A minibinder for the copper chaperone PCu(A)C

The surface covered on the copper chaperone PCu(A)C, from unclassified Ignavibacteriales, consisted mostly of strands. It offered several methionines, a pair of histidines and exposed backbone, along with basic and polar side chains. All structures and binding effects described here were computed, and none was measured.

Target sequence: MKKLFLLFFGLLISCNTAGDFNITNQWFRPAVKGMNTALYFTIDNNTNQTDTLFSVKSNIAGMVQIHETFEKNRLKGMRAIEYVAVKPHTKIYFKPGGLHVMVMNLKNDYKKNSSAEFELYFKKKGLVKIKAVAKE

Starting binder, 66 residues: EIRYILKKYKYLDKKYKKLLKKVKKNGMKEEDIEKAYLYLLSVFRAPFDDVDEEALYKQVLEDLKQ

Predicted starting complex, target first:
């Protein structure tokens, strides 16, 4: 009787942990071997602490970098950035024309509806593995 | 007219410049120009939904003259 009650409390704690920090809407553009693509997602920080994305890795590419785009005086470009801070109770959107993860020199083809794994490194949360779907 | 910038990316810029050198070395063959263009297109289509392909191709031709 008392031991079953303790197991029930353990399940309730586990449910609360799943909702506080989430990566959602992860996708990347289809692309062929040797070319480049971009990974997109939303970081949803519903915790009481700032966290910081400082690295992204994947075995599918020769190089992976966190980028932002710029457009000024009829110039379009992108630049690598070292990190992205995510304040408490905020969302950060990686979208075309904004923040993206540049995925360079693909080792294989990735068609629409295929998937790939990415490793997102956060200063507090640590390693978050995600699966993203190739879509257009 | 729009220009596309490879700022502070030795990896991407080095590969593009290598393709341009091959175009010049091989006598400005259309096949080699197309490869340099398609590479540069893949770079900018990744982060942007709306790449001006005509401007990008003209940029490749201008880069070959330098």
């Amino acid at each position: 009787m008392k031991k079953l009650f303790l197991l029930f409390f353990g399940l309730l704690i586990s449910c609360n942990t799943a909702g506080d920090f989430n990566i959602t809407n992860q996708w990347f553009r289809p692309a062929v071997k040797g070319m480049n693509t971009a990974l997109y997602f939303t970081i949803d920080n519903n915790t009481n602490q700032t966290d910081t994305l400082f690295s992204v890795k994947s075995n599918i590419a020769g190089m992976v970098q966190i980028h932002e785009t710029f457009e000024k005086n009829r110039l379009k470009g992108m630049r690598a950035i070292e990190y992205v801070a995510v304040k408490p109770h905020t969302k950060i959107y990686f979208k075309p024309g904004g923040l993206h993860v540049m995925v360079m020199n693909l080792k294989n083809d990735y068609k629409k509806n295929s998937s790939a794994e990415f490793e997102l490194y956060f200063k507090k949360k640590g390693l978050v593995k995600i699966k993203a779907v190739a879509k257009e | 007219e729009i220009r596309y910038i490879l700022k502070k990316y030795k990896y991407l810029d080095k590969k593009y410049k290598k393709l341009l050198k091959k175009v010049k070395k091989n006598g400005m063959k259309e096949e080699d120009i197309e490869k340099a263009y398609l590479y540069l297109l893949s770079v900018f289509r990744a982060p942007f939904d709306d790449v001006d392909e005509e401007a990008l191709y003209k940029q490749v031709l201008e880069d070959l003259k330098q």

The binder's opening loop paired with target R74 and K76, and its first helix lay against target M78 and M104. Its third helix and the following loop reached from target N36 to R29 and H100. A script chose the changes, and each candidate was made from the best design so far, the incumbent.

The first candidate changed Y to G at position 4, which rested on target K76, and V to F at position 43, a third-helix residue that grazed target N36, M78 and M102. Predicted affinity was severely compromised. F43 packed on both methionines, but G4 held no steady contact, and binder R3 lost its backbone hydrogen bonds. A flexible glycine may have loosened the opening loop, though the bulkier F43 could also have contributed.

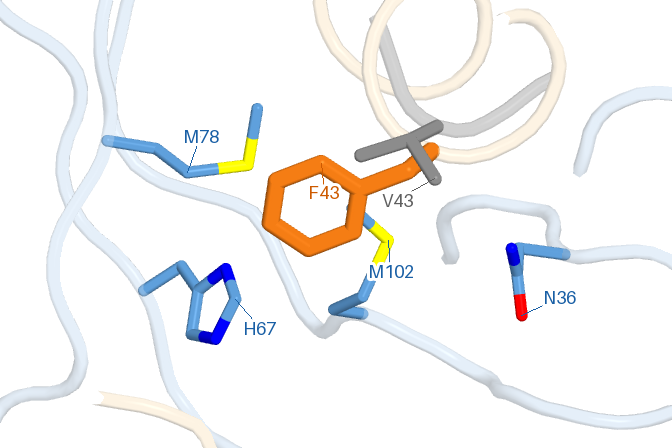
V to F at position 43 near target N36, M78 and M102, with the old side chain gray, the new one orange and target residues blue. In every panel, a dashed line is a polar contact in that particular model; the text counts only contacts that most of the models share.

The second candidate changed V to A at position 43 and P to A at position 47, where proline touched target T69, M78 and H100 and bonded to the G97 backbone. This binder was predicted to stick better than the incumbent and replaced it. A43 settled on target N36, A47 kept all but the T69 contact, and binder I5 and K7 gained backbone bonds to target M78. Smaller side chains perhaps allowed closer seating.

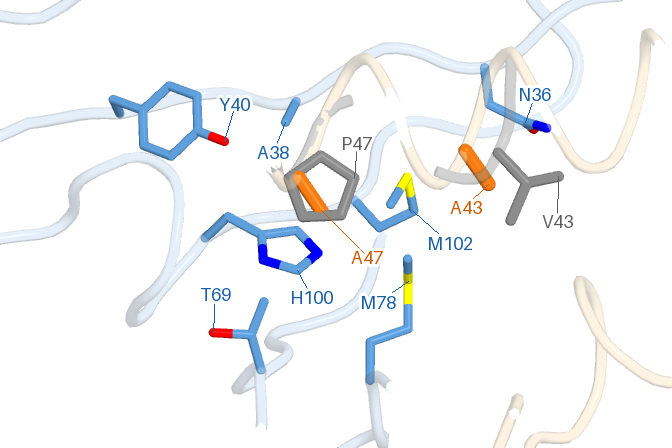
V to A at position 43 and P to A at position 47, near target N36, M78 and H100.

Next came K to E at position 7, which touched target F70, M78 and R79, and S to L at position 42, which lay on target M35 and hydrogen-bonded to N36. With these applied, predicted binding fell steeply, and no reliable bound arrangement emerged. Leucine could not supply serine's hydroxyl, a plausible cause, but the charge reversal was not tested separately.

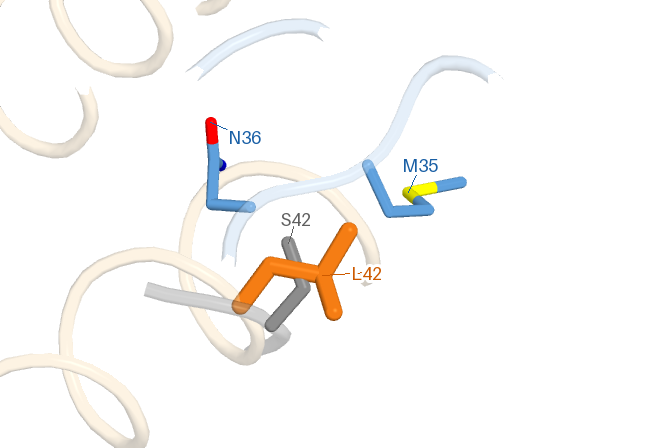
S to L at position 42, laid onto the earlier design's pose beside target M35 and N36.

The fourth candidate changed E to P at position 1, which brushed target R74, and A to N at position 43, which sat on target N36. The model suggested that the pair disfavored complex formation. P1 remained marginal, N43 moved against target M78 and M102, and binder Y11 lost target N105. A polar amide may have suited those methionines poorly.

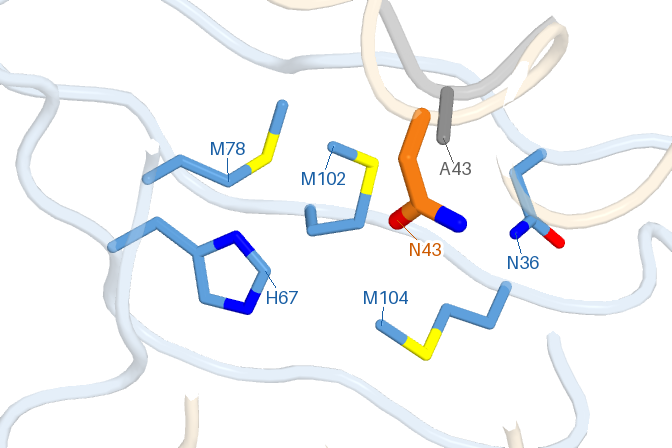
A to N at position 43, near target N36, M78 and M102.

The fifth changed I to Q at position 2, beside target K76, and Y to F at position 11, which packed on target M63 and M104 and hydrogen-bonded to N105. Predicted affinity was essentially unaltered, and the incumbent stayed. F11 kept the methionines but lost N105, while Q2 bonded to the backbone of target R74. Either the hydroxyl mattered little or the gain offset the loss.

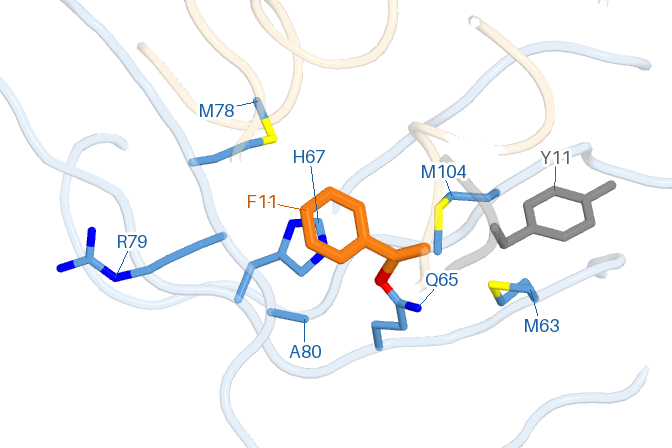
Y to F at position 11, near target M63 and M104.

The sixth changed I to V at position 5, which touched target L75 and paired with the K76 and M78 backbone, and L to I at position 40, which had no lasting target contact. The resulting binder was expected to hold more tightly and became the incumbent. V5 gave up the M78 bond but added target F70, and binder Y9, Y39 and A43 gained target M78, N105 and M102, respectively. The benefit may have come from a small resettling across the interface.

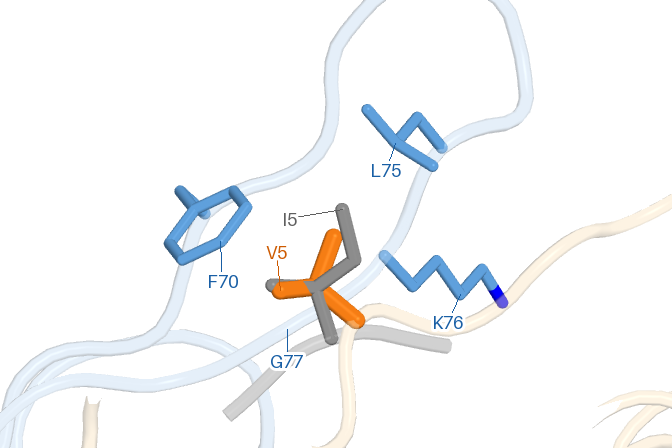
I to V at position 5, near target F70, L75 and K76.

The seventh changed Y to S at position 39, which engaged target N36 and N105, and D to V at position 49, a loop residue that touched target P96 and formed a salt bridge with R29. When both were applied, computed binding dropped sharply, and the binder could not be placed with confidence. Removing an aromatic contact and a charge pair probably weakened two anchors at once.

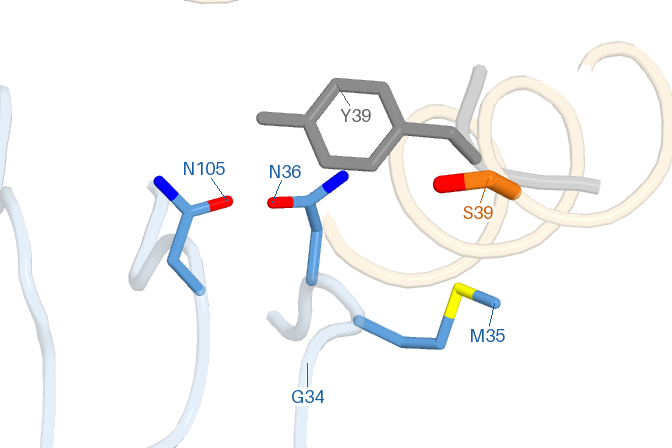
Y to S at position 39, laid onto the earlier design's pose near target N36 and N105.

The eighth combined A to N at position 43, then against target N36 and M102, with F to Y at position 44, against target G77 and M78. These changes were predicted to disfavor the complex. N43 hydrogen-bonded to N36 and Y44 kept only M78, while binder Y9 lost target M78 and R79. The new bond apparently did not repay the cost of polar groups beside the methionines.

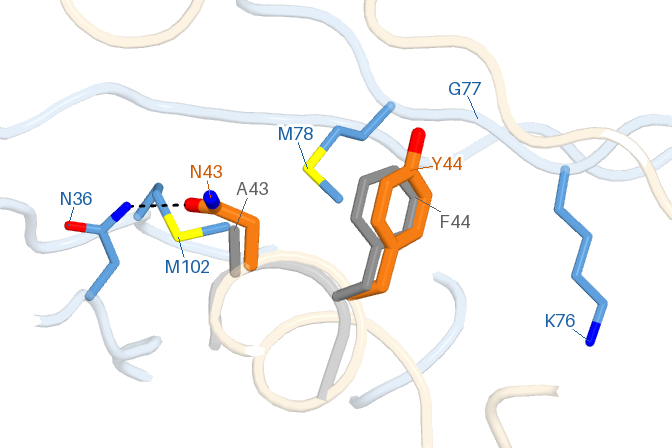
A to N at position 43 and F to Y at position 44, near target N36, G77 and M78.

The ninth changed R to D at position 45, whose backbone bonded to target R29, and D to E at position 49, that arginine's salt-bridge partner. Modelled affinity was greatly reduced, with no dependable pose to inspect. Glutamate kept the charge but may have been too long, or the new acid at 45 may have repelled the binder's nearby acids.

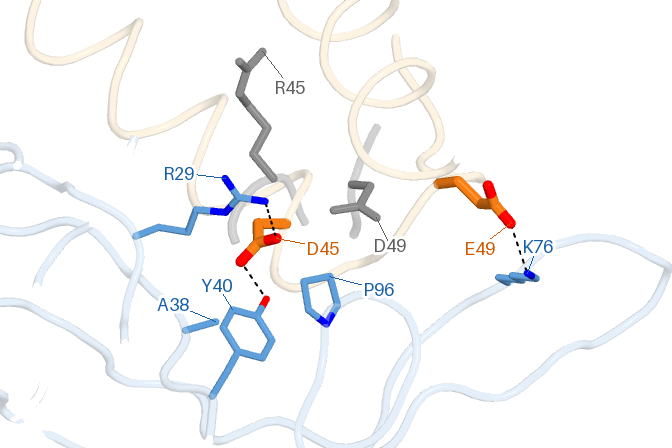
R to D at position 45 and D to E at position 49, with target R29 and P96.

The tenth changed L to F at position 38, which skimmed target M35, and Y to L at position 39, the partner of target N36 and N105. This binder was predicted to stick less well than the incumbent. F38 found no stable contact, and L39 kept only its backbone bond to N36. Leucine seemingly could not replace tyrosine's ring and hydroxyl on this polar patch.

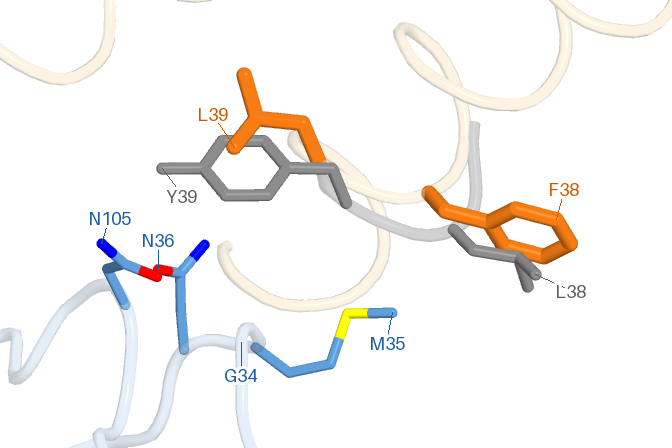
L to F at position 38 and Y to L at position 39, near target M35, N36 and N105.

The eleventh changed K to L at position 8, a first-helix residue without a steady target partner, and A to V at position 43, against target N36 and M102. With these in place, predicted binding stayed about flat, and neither was kept. V43 packed on target M78 instead, suggesting that the site tolerated either small nonpolar residue.

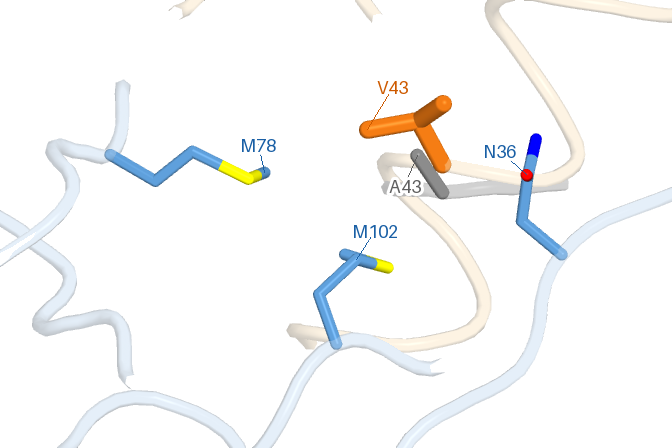
A to V at position 43, near target N36, M78 and M102.

The twelfth changed V to F at position 5, on target F70 and L75, and A to V at position 46, which nestled against target T37 and A38 while its backbone bonded to R29 and Y40. The computation indicated that the pair strongly disfavored association. F5 kept the same partners. V46 touched more of the target, but it and binder R45 lost their backbone bonds to R29. The branched side chain may have pushed the helix end out of position.

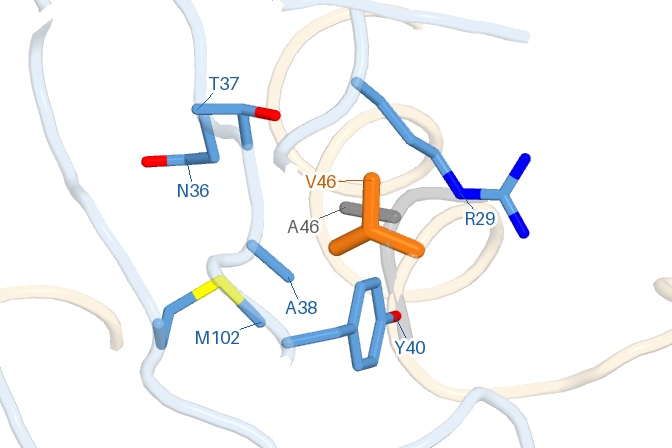
A to V at position 46, near target R29, T37, A38 and Y40.

The thirteenth changed R to L at position 3, which paired with the backbone of target R74 and K76, and Y to F at position 37, which made no persistent target contact. Predicted affinity improved, and this candidate became the incumbent. L3 kept the pairing and packed on target L75, while binder L12 gained target Q65, R79 and A80. The nonpolar contact between leucines was a plausible benefit, although position 37 could have helped indirectly.

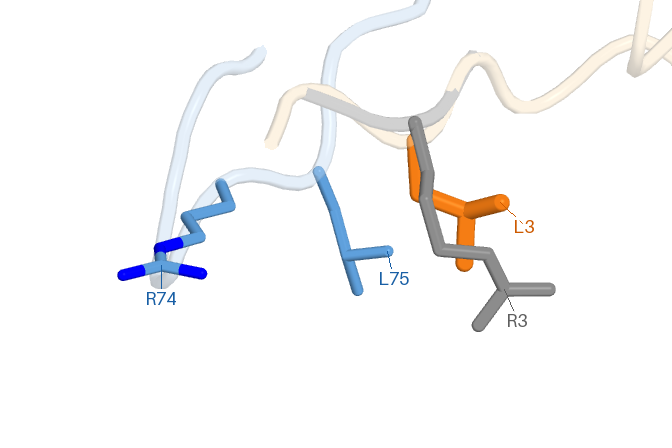
R to L at position 3, beside target R74 and L75.

The fourteenth changed E to W at position 1, loosely beside target R74, and A to H at position 47, which met target M78, H100 and the G97 backbone. The binder bearing both was expected to hold far more weakly. W1 stayed peripheral. H47 hydrogen-bonded to target Y40, T69 and H100, but binder V5 and L12 lost contacts elsewhere. Fitting the ring may have displaced the rest of the binder.

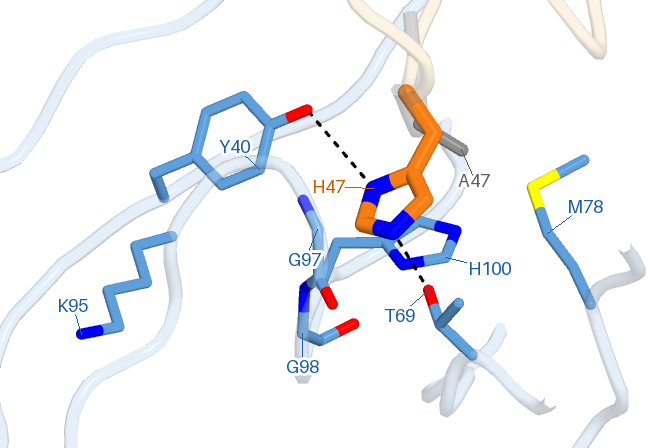
A to H at position 47, near target Y40, T69, G97 and H100.

The fifteenth changed A to V at that same position 47 and F to A at position 48, a loop residue lying on target T69, K76 and G97. Once these were applied, modelled binding fell a long way. V47 added T69 to alanine's contacts, whereas A48 only grazed target R29. Loss of the aromatic ring seemed the likelier cause, though it was not isolated.

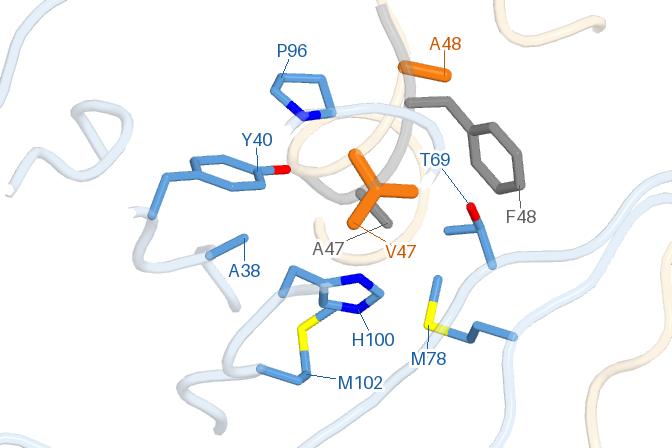
A to V at position 47 and F to A at position 48, near target T69, M78 and H100.

The sixteenth changed Y to F at position 9, on target M78, and S to N at position 42, on target M35 and N36. The pair was predicted to disfavor complex formation heavily. Yet F9 kept M78 and added R79, and N42 preserved the hydrogen bonds to N36. Binder L12 traded target Q65, R79 and A80 for M104, but the contacts did not explain so large a loss.

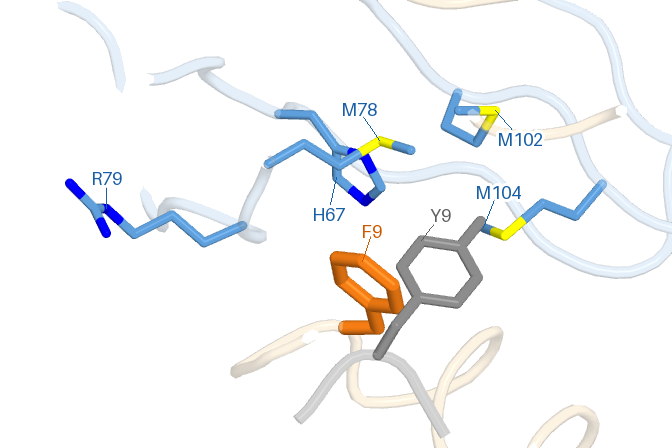
Y to F at position 9, near target H67, M78 and R79.

The seventeenth changed A to Y at position 46, against target T37 and A38, and F to A at position 48, against target T69, K76 and G97. Computed affinity was badly compromised, and no trustworthy placement was found. Tyrosine probably overfilled a tight site while the neighboring loop lost its aromatic support.

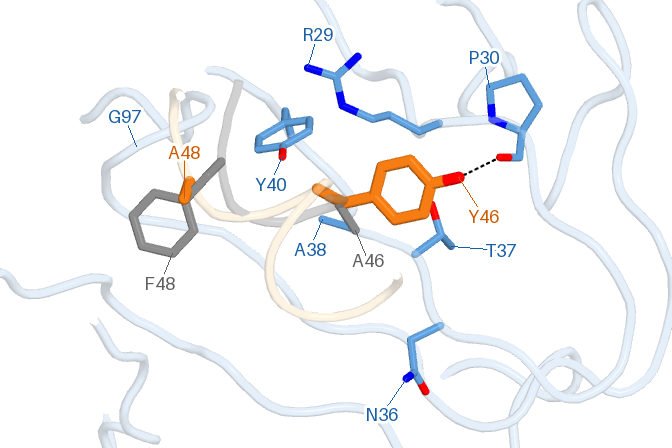
A to Y at position 46 and F to A at position 48, with target R29, T37, A38 and Y40.

The thirteenth candidate was therefore the best overall, and was predicted to bind far better than the start. It carried L3, V5, F37, I40, A43 and A47.

Final binder: EILYVLKKYKYLDKKYKKLLKKVKKNGMKEEDIEKAFLYILSAFRAAFDDVDEEALYKQVLEDLKQ

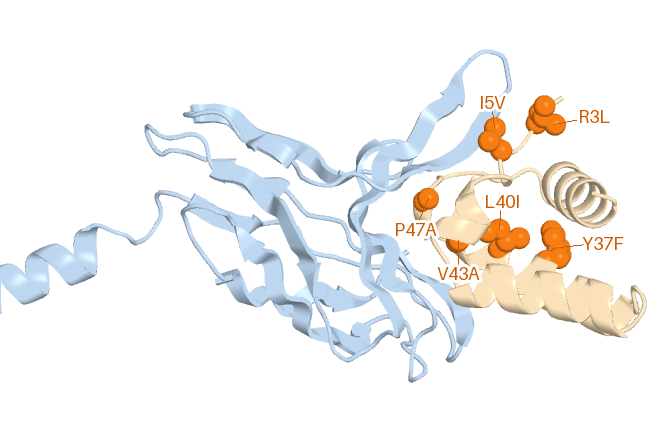
The whole final complex, with the target pale blue, the binder pale orange and side chains that differ from the start as orange spheres.

Because changes came in pairs, preferences at single positions remained inferences. The predictions favored an opening loop paired with the backbone of target R74 and K76, with aliphatic side chains at binder positions 3 and 5 covering target L75 and F70, and tyrosine retained at 4. Along the third helix they favored tyrosine at 39 and serine at 42 beside target N36, a small nonpolar residue at 43, and phenylalanine at 44 on target M78. Alanines at 46 and 47 suited the close approach of binder backbone to target R29, Y40 and G97, followed by phenylalanine at 48 for packing and aspartate at 49 for the salt bridge to R29.

The predictions argued against added bulk at binder positions 42, 46 and 47, asparagine at 43, and removal of the rings at 4, 39 and 48. Extra local contacts were no guarantee of better predicted binding, and the favored designs kept side chains small where the helix came close to the target.